# Reading an antibody interface on a DUF370 protein

The target, a DUF370 domain-containing protein from Amygdalobacter (possibly one domain of it): MYIDIGGNIWIEHKKIVAVFDLDSITEAAKNKSGQFLHYAAENARLIPAEPESLPLSLVLTVRAAYLSPYNSRKLIERMRRS

The starting antibody Fv: VH: QVQLQESGPGLVKPSQTLSLTCSFSGFSFNTKRMRIGWIRQPSGKGLEWLAHIWYDDDKNYNPSLKSRLTISKDTSKNQVSLKITSVTAADTAVYFCARSYLFNPSKVDWGQGTLVTVSS VL: DIQMTQSTSSLSASVGDRVTITCRASQDIGYFLSWYQQKPGKAVKLLIYYIEYLKSGVPSRFSGSGSGTDYTLTISSLQQEDFATYFCLQYFDLPLTFGQGTKLEIK

Co-folded model of the target and the binder:
């Protein structure tokens, strides 16, 4: 089962490790913005699914961290249906 | 159309306070993760980040200058201001304001810059 | 503070040349690097963000690469309008820091 995370990128549900809401973590990231994403991604490649759009969620897999324009609630709902 | 325009005194005497204003249009300063900041460039030198203020009034300052800097905003006037106290010749530079977003480096807008000279 | 070093302050090249500009970080900064272009009397312009992503409207002759501490900006076929100074910026950690710039001069 594949989940659409934006930008015509589909990720197999079972490969998704975590989904973070980017708005809710803003306070922690204001002083360490790049550092926070870097450590959350564990040095995985960072891929903006829609590069020119403001991302709403971070979708982690073992091999890459994706910046998705979809909010985390919408993605979690999609994952629960599969 | 997003626009940012800096204004300042042009000439400031040493030991005085330098006040700068960034007037912006084409957006409201109310979007999460949005920030407006100040960057300066001394003649023939590189760019130096000074401070930025977030949509929710949180602030970050360059630690090397923090004791001399005050950033503030007036959302009713679409303005962000920077004050630098106790200026010296080392503060002579072109001053830029810029809008940017946390986690979206592709969304950045710079003003044209305003020259400030510190001279007696 | 993270230092960004551009070891070449000035570079001369001819129209049509392939040009490479380098930037080195004092520590691993991950993907949090952008390239800017500055022309005399003009606003600063974003070219590339997250190492390799081209800002919309920037010509495809510009590209970026690198990892860890070593990063490059490449112009595949230099044009007359590419005469400018080029800066890298890290946004891994505060304070935000820029390289000192590489001035590209067209022969």
């Amino acid at each position: 089962m594949y989940i659409d995370i934006g930008g015509n990128i589909w990720i197999e549900h079972k490969k998704i490790v975590a989904v973070f809401d980017l708005d809710s973590i803003t306070e922690a990231a204001k002083n360490k913005s790049g550092q926070f994403l870097h450590y959350a991604a564990e040095n995985a490649r960072l891929i903006p699914a829609e590069p020119e759009s403001l991302p709403l969620s971070l979708v982690l897999t073992v091999r890459a961290a994706y910046l998705s324009p979809y909010n985390s609630r919408k993605l979690i709902e999609r994952m629960r249906r599969s | 159309q997003v626009q940012l325009q800096e204004s300042g005194p042009g000439l400031v005497k040493p030991s005085q306070t330098l006040s700068l204003t960034c007037s912006f249009s084409g957006f409201s300063f109310n979007t999460k993760r949005m920030r407006i900041g100040w960057i300066r460039q001394p003649s023939g030198k590189g760019l130096e980040w000074l401070a930025h203020i977030w949509y929710d009034d949180d602030k970050n300052y360059n630690p090397s200058l923090k004791s001399r800097l005050t950033i503030s905003k007036d959302t009713s006037k679409n303005q962000v201001s920077l004050k630098i106290t106790s200026v010296t010749a080392a503060d002579t530079a072109v001053y830029f304001c810029a809008r940017s977003y946390l986690f979206n480096p592709s969304k950045v807008d710079w003003g044209q810059g305003t020259l400030v000279t510190v001279s007696s | 503070d993270i230092q960004m070093t551009q070891s070449t302050s000035s570079l001369s090249a001819s129209v049509g040349d392939r040009v490479t500009i380098t930037c080195r970080a004092s520590q691993d900064i991950g993907y949090f690097l952008s390239w800017y272009q500055q022309k005399p009397g003009k606003a600063v312009k974003l070219l590339i963000y997250y190492i390799e992503y081209l800002k919309s409207g920037v010509p495809s002759r510009f590209s970026g690469s690198g990892s860890g501490t070593d990063y490059t900006l490449t112009i595949s076929s230099l044009q007359q309008e590419d005469f400018a100074t080029y800066f890298c910026l890290q946004y891994f950690d505060l304070p935000l820091t820029f390289g000192q710039g590489t001035k590209l001069e067209i022969k």

The site combines helices and loops. Target L22, D23 and T26 form one helical stretch and K32 to H38 another, with K30 and N31 in the loop between. A further loop region runs from R45 to P55, near the strand residue L67. VH faces mainly D23, K30 and L54, while VL faces G34 to H38 and R45 to E52.

All structures and outcomes here are computed predictions, and none has been measured in an experiment. Antibody residues are marked VH or VL and numbered sequentially along each chain. Each mutant is made from, and compared with, the parent, meaning the best design so far.

## CDR-H3 and the neighbouring VL loops

Mutant 1 combines VH F103H with VL F32L, L94N and L96Y. VH F103 lies against target L22, I25, A29 and L37, and VL F32 against target G34, L37, H38 and L46. VL L94 touches target N31, and VL L96 has no steady contact.

The modelled interface improves, and this becomes the parent. VH H103 stays against target L22 and L37, reaches S33 and hydrogen-bonds to T26. VL L32 keeps only target G34, while VL N94 and Y96 make little or no contact. Histidine plausibly suits a partly polar pocket, but the credit cannot be divided among the four mutations.

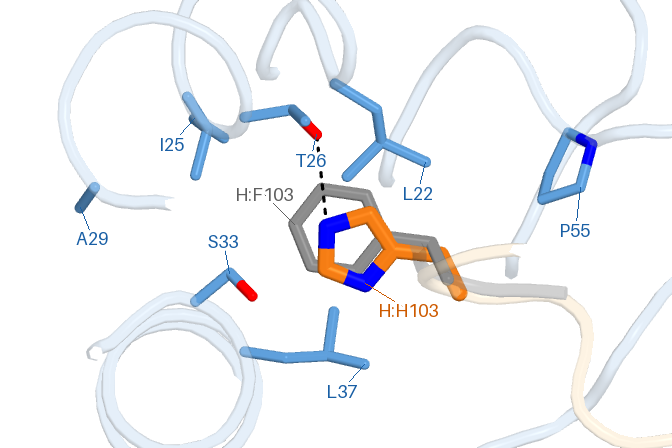
VH F103H near target L22, T26, S33 and L37, with the old side chain gray, the new one orange and target residues blue. In every panel, a dashed line is a polar contact in that particular model; the text goes by what most predictions agree on, which may be fewer bonds.

Mutant 2 is VL Y50R, replacing a tyrosine that rests on target L46, P48 and L67. It ranks far lower, and the complex can no longer be placed with confidence. A flexible, charged side chain is probably a poor substitute for a ring on this nonpolar patch.

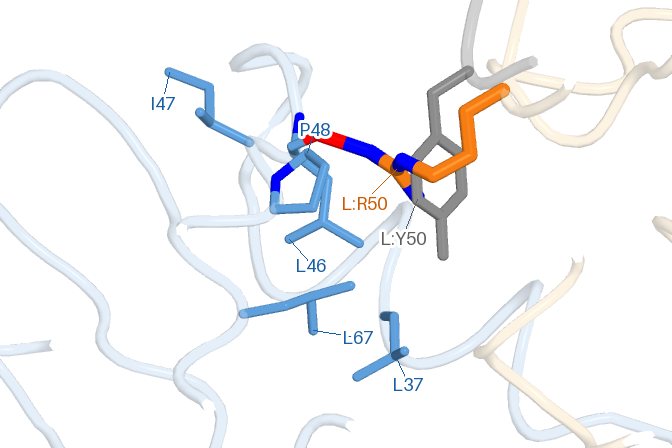
VL Y50R beside target L46, P48 and L67.

Mutant 3 pairs VL Y50G, at that same tyrosine, with VH H103N, at the histidine bonded to target T26. Predicted affinity decreases sharply. VL G50 has no lasting contact, and VH N103 retains only target L37. Both mutations remove a ring and probably leave hydrophobic surface uncovered, though their shares are unknown.

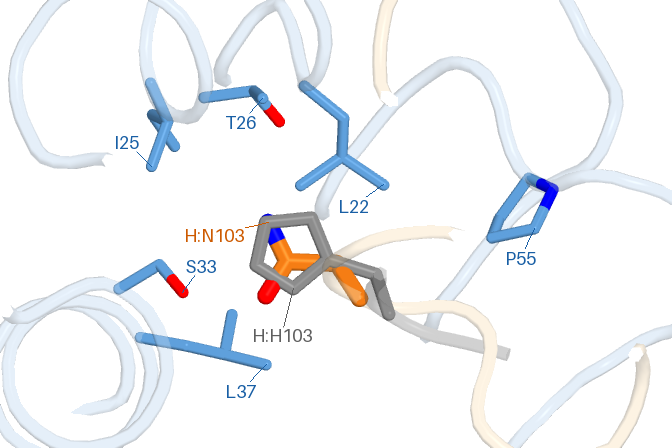
VH H103N among target L22, T26, S33 and L37.

## CDR-L1 and CDR-H2

Mutant 4 carries VH W54Y and the reversion VL L32F. In the parent, VH W54 lies along target K30 and VL L32 touches target G34. The mutant ranks lower. VH Y54 still meets target K30, and VL F32 recovers target L37, H38 and L46. However, the hydrogen bonds from VL Y53 and F92 to the backbone of target L46 and Q35 disappear. The larger ring may displace its neighbours, so added contact need not mean a better fit.

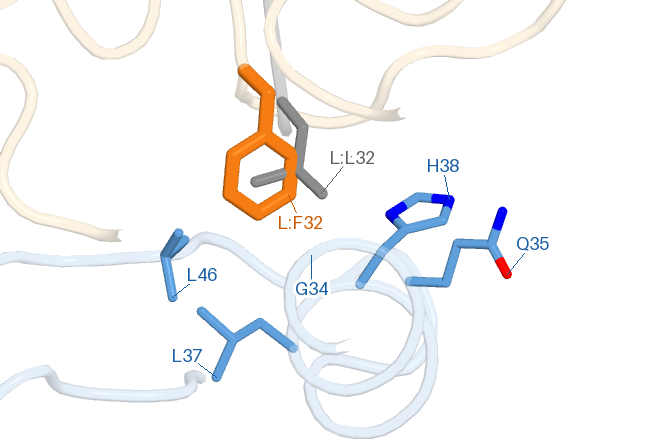
VL L32F beside target G34, L37, H38 and L46.

In mutant 5, VL Y31S replaces a ring lying on target R45 and L46, and VL Y49P replaces a framework residue that grazes target P48 and P51. The modelled interface deteriorates greatly. Neither new residue holds a contact, and VL Y50 loses target L67. Serine is probably too short, and proline may distort the entry to CDR-L2.

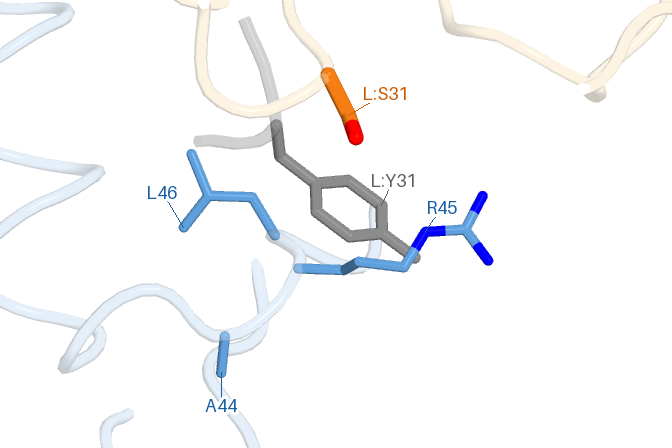
VL Y31S near target R45 and L46.

Mutant 6 joins VH W54Y, beside target K30, to VL Y31W, beside target R45 and L46. Predicted affinity decreases. Both new rings keep the partners of the old ones, and VH L102 gains target K30, so the contacts do not explain the decline.

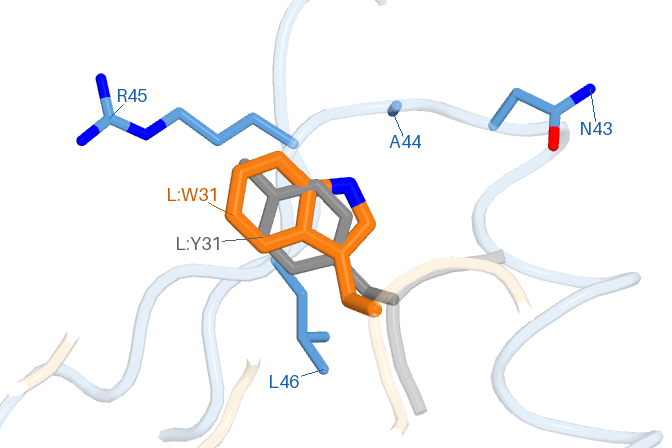
VL Y31W near target R45 and L46.

Mutant 7 again changes the tryptophan on target K30 by VH W54Y, now with VH N60D, at an asparagine that only brushes target N31. It ranks higher, and both mutations enter the parent. VH Y54 keeps target K30, VH L102 also reaches it, and VH D60 settles against target N31. An acid may suit this lysine-bearing loop. The contrast with mutants 4 and 6 points toward VH N60D, but neither mutation is tested alone.

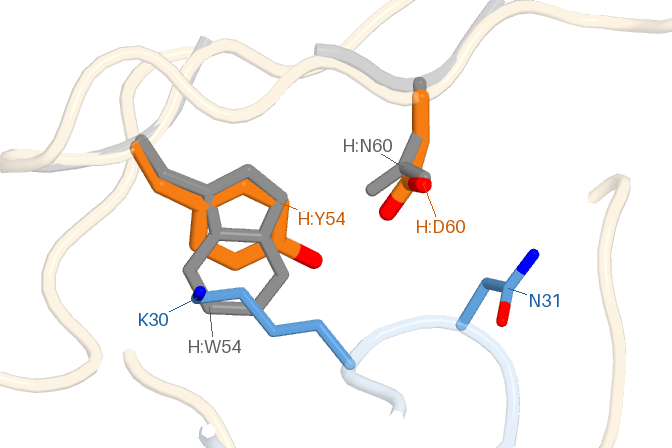
VH W54Y and N60D beside target K30 and N31.

## The helical face and its surroundings

Mutant 8 contains VH Y55H and VL Y49V, F92Y and D93E. VH Y55 has no regular partner, and VL Y49 skims target P48 and P51. VL F92 lies on target Q35 and H38, with a backbone hydrogen bond to Q35, and VL D93 also bonds to Q35.

The modelled interface deteriorates markedly. VL Y92 and E93 preserve their local contacts, VH H55 remains unengaged, and VL V49 grazes target P51. Further away, VH H103 loses target L22 and T26, and VL Y50 loses target L46. These indirect losses may be the cause, but cannot be traced to one mutation.

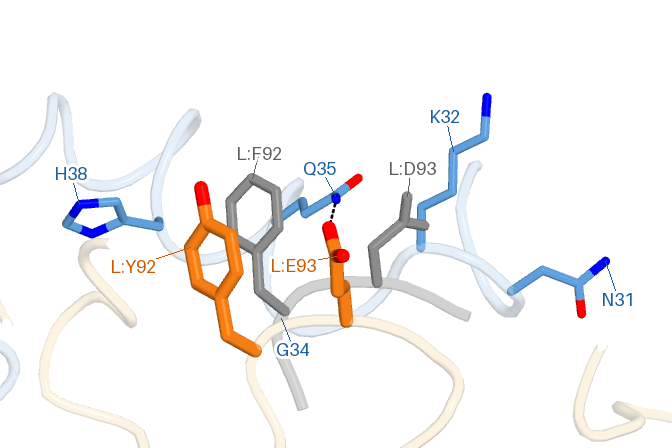
VL F92Y and D93E near target G34, Q35 and H38.

Mutant 9 is VH R33F. The arginine forms a salt bridge with target D23, touches T26 and L54, and hydrogen-bonds to the backbone of P55. Predicted affinity is essentially unchanged, and the parent is kept. VH F33 lies against target D23 and T26, while VH H103 gains a hydrogen bond to target S33. These contacts may offset the lost polar ones, so the salt bridge appears replaceable.

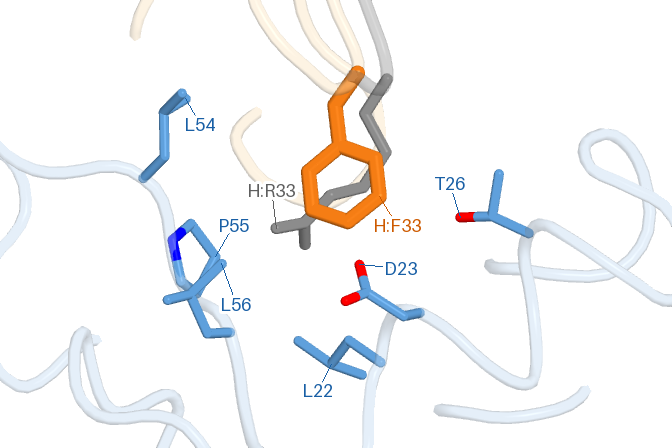
VH R33F near target D23, T26, L54 and P55.

Mutant 10 combines VL L32G, at the leucine touching target G34, with VL Y53S, at a tyrosine that covers target P48 and bonds to the backbone of L46. It ranks much lower, and no reliable binding geometry emerges. Shrinking both side chains probably removes support for VL, although either could be responsible.

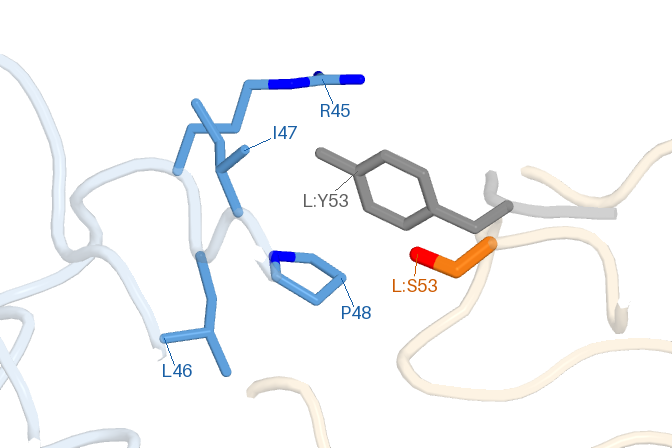
VL Y53S near target L46 and P48.

## VL around target H38, R45 and L46

Mutant 11 has VL D28Y and Y50K. VL D28 is only marginally in touch with target H38 and N43, whereas VL Y50 sits on target L46 and L67. Predicted affinity decreases steeply, and the docking is too uncertain to assign contacts. Lysine may clash chemically with the patch as arginine seems to, but VL D28Y could contribute.

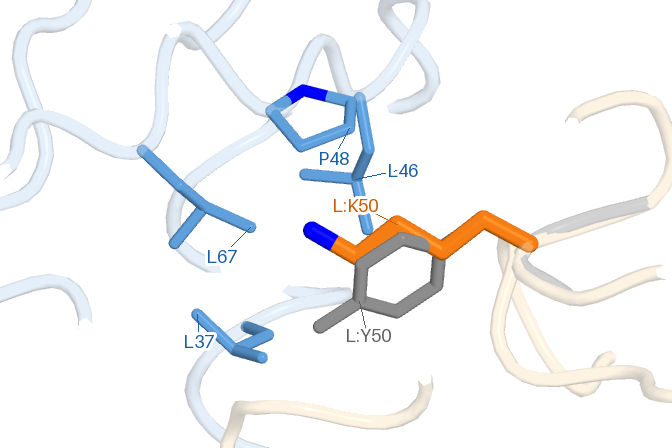
VL Y50K, laid onto the earlier design's pose, near target L46, P48 and L67.

Mutant 12 makes VH Y54F, at the ring on target K30, and VL Y31R, at the ring on target R45 and L46. The modelled interface deteriorates substantially. Both residues keep their neighbours, but VL R31 brings a positive charge close to target R45, and VL Y53 and F92 lose their bonds to the target backbone. Repulsion is a likely factor, though the missing hydroxyl of VH F54 may matter too.

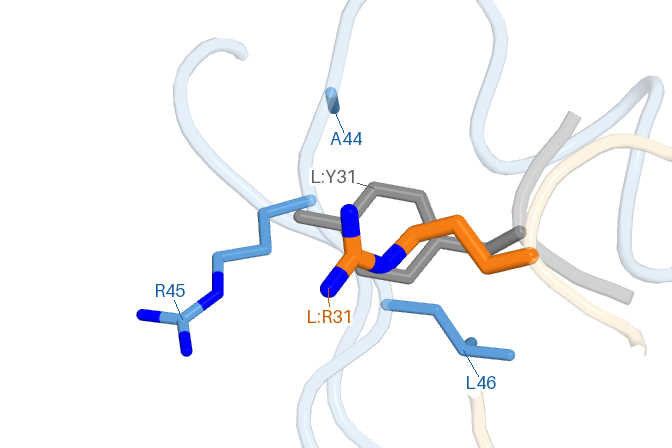
VL Y31R beside target R45 and L46.

## VH around target D23, K30 and L54

Mutant 13 brings together VH T31R, D56N, L102H and N104G. VH T31 lightly touches target L54, and VH D56 forms a salt bridge with target K30. VH L102 contacts target T26, K30 and S33, while VH N104 rests on target P55 and bonds to the backbone of S53.

It ranks far below the parent. VH H102 keeps target T26 and bonds to S33, but VH R31, N56 and G104 make scant contact or none. Target K30 loses that salt bridge and its packing against VH Y54, D58 and position 102. Dismantling this cluster is one plausible cause among several.

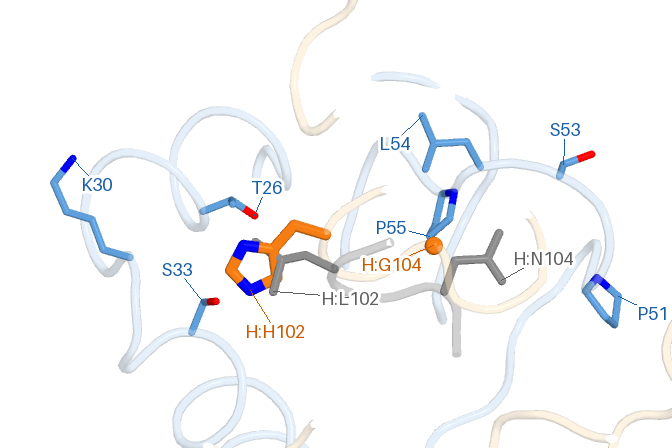
VH L102H and N104G near target T26, K30, S33, S53 and P55.

Mutant 14 changes only that lightly engaged threonine beside target L54, by VH T31Y. Predicted affinity decreases considerably. Yet the tyrosine touches target D23 and L54 and hydrogen-bonds to D23, while across the interface VL D93 loses its packing against target Q35. The contacts hardly account for so large a drop. Since mutant 13 also enlarges this residue, bulk may be unwelcome here.

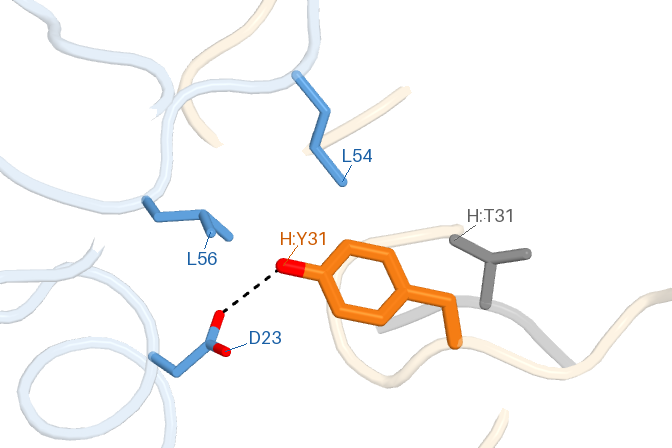
VH T31Y near target D23, L54 and L56.

## CDR-L2 at target R45, L46 and L67

Mutant 15 is VL Y50V, exchanging the ring on target L46 and L67 for a small hydrophobic group. The modelled interface deteriorates severely, leaving the antibody's position uncertain. Valine is uncharged, so charge cannot be the whole difficulty at this position, and reach or shape probably counts too.

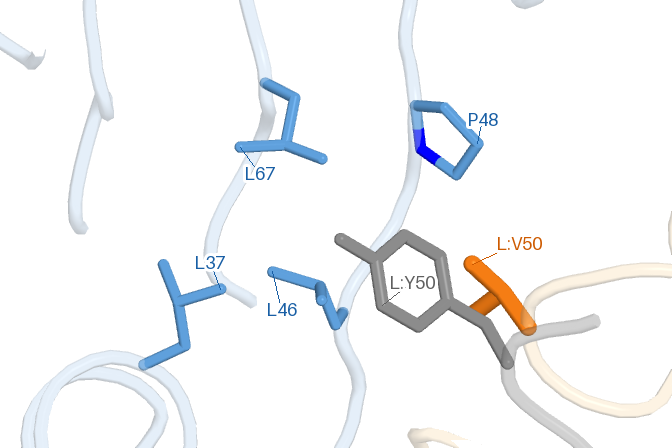
VL Y50V beside target L46, P48 and L67.

Mutant 16, VL Y50L, gives the same position a longer hydrophobic side chain. It ranks lower, though less drastically than with valine. VL L50 touches target P48 but misses L46 and L67. Leucine seems to fill part of the space, while tyrosine's broad ring spans the patch.

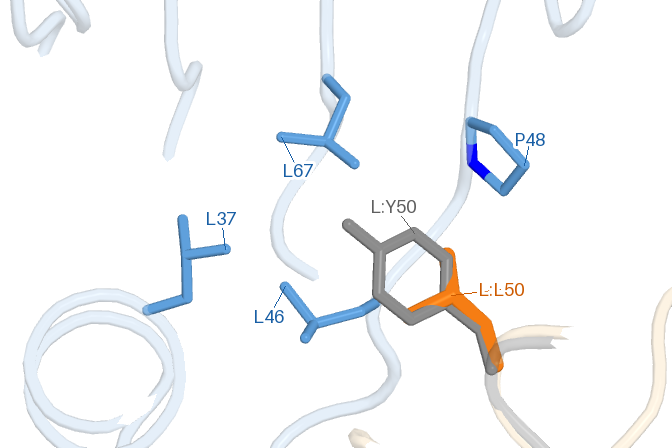
VL Y50L beside target L46, P48 and L67.

Mutant 17 is VL I51E, at an isoleucine without any consistent target contact. Predicted affinity increases, and the mutant becomes the parent. VL E51 forms a salt bridge with target R45, joining the one from VL E52. Contacts also shift in VH, where R35 gains a hydrogen bond to target N31 and N104 trades target S53 and P55 for L54. Added charge complementarity is the simplest explanation.

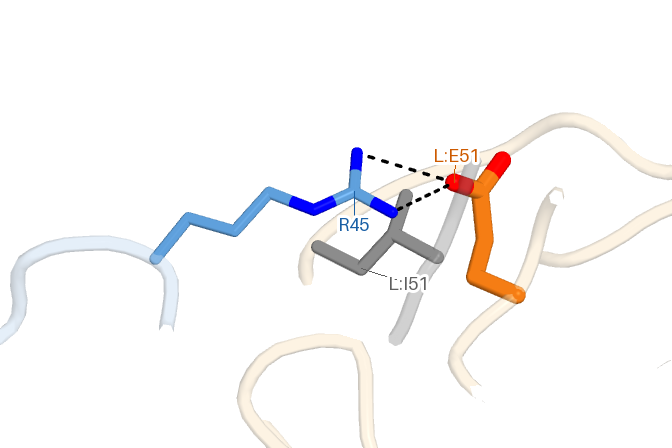
VL I51E beside target R45.

Mutant 18 combines VH R35L, which removes that bond to target N31, with VL E52Q, which neutralizes an acid paired with target R45. The modelled interface deteriorates. VH L35 has no stable contact, VL Q52 only skims target R45, and VH K32 loses its salt bridge to target D23. The lost polar interactions probably explain the decline, but the two mutations are not separated.

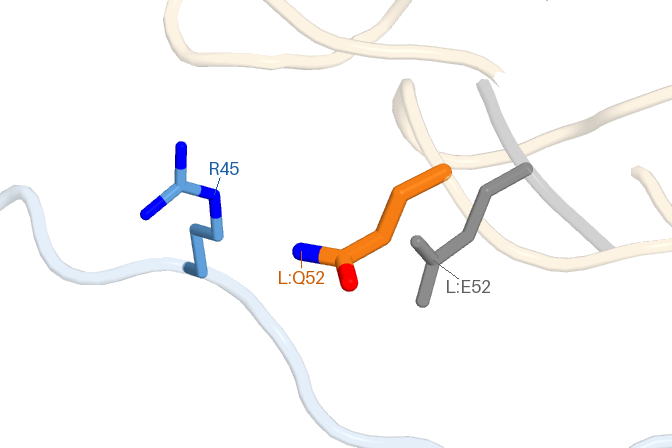
VL E52Q beside target R45.

## What the target asks of a binder

The best design overall is mutant 17, which carries VH W54Y, N60D and F103H with VL F32L, I51E, L94N and L96Y. It ranks far higher than the start, and its interface is predicted with confidence.

Its sequence: VH: QVQLQESGPGLVKPSQTLSLTCSFSGFSFNTKRMRIGWIRQPSGKGLEWLAHIYYDDDKDYNPSLKSRLTISKDTSKNQVSLKITSVTAADTAVYFCARSYLHNPSKVDWGQGTLVTVSS VL: DIQMTQSTSSLSASVGDRVTITCRASQDIGYLLSWYQQKPGKAVKLLIYYEEYLKSGVPSRFSGSGSGTDYTLTISSLQQEDFATYFCLQYFDNPYTFGQGTKLEIK

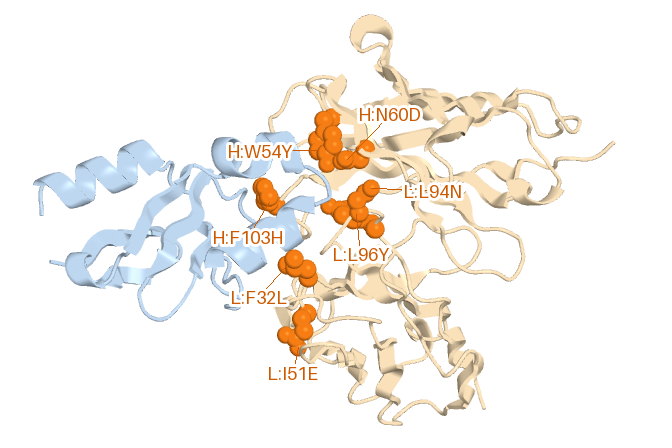
The whole final complex, with the target pale blue, the binder pale orange and side chains that differ from the start as orange spheres.

The predictions favor acids opposite the target's basic loop residues: VL E51 and E52 at R45, and VH D56 and D58 at K30. The best design also surrounds target N31 with hydrogen-bonding groups, including VH R35, H52, Y54 and D60 and VL N94 and Y96, although their individual worth is untested.

The clearest preference is for tyrosine at VL 50, over the patch of target L46, P48 and L67, with the rings of VL Y31 and Y53 alongside. The favored designs place histidine at VH 103, where it can cover target L22 and L37 while bonding to T26, and leucine at VL 32 against target G34. VH 33 tolerates either arginine or phenylalanine.

The predictions argue against small or positively charged residues at VL 50, a positive charge beside target R45, bulk at VH 31, and stripping away the contacts around target K30. Apart from the single substitutions at VL 50 and VH 31, these cautions rest on combined mutations and are less certain.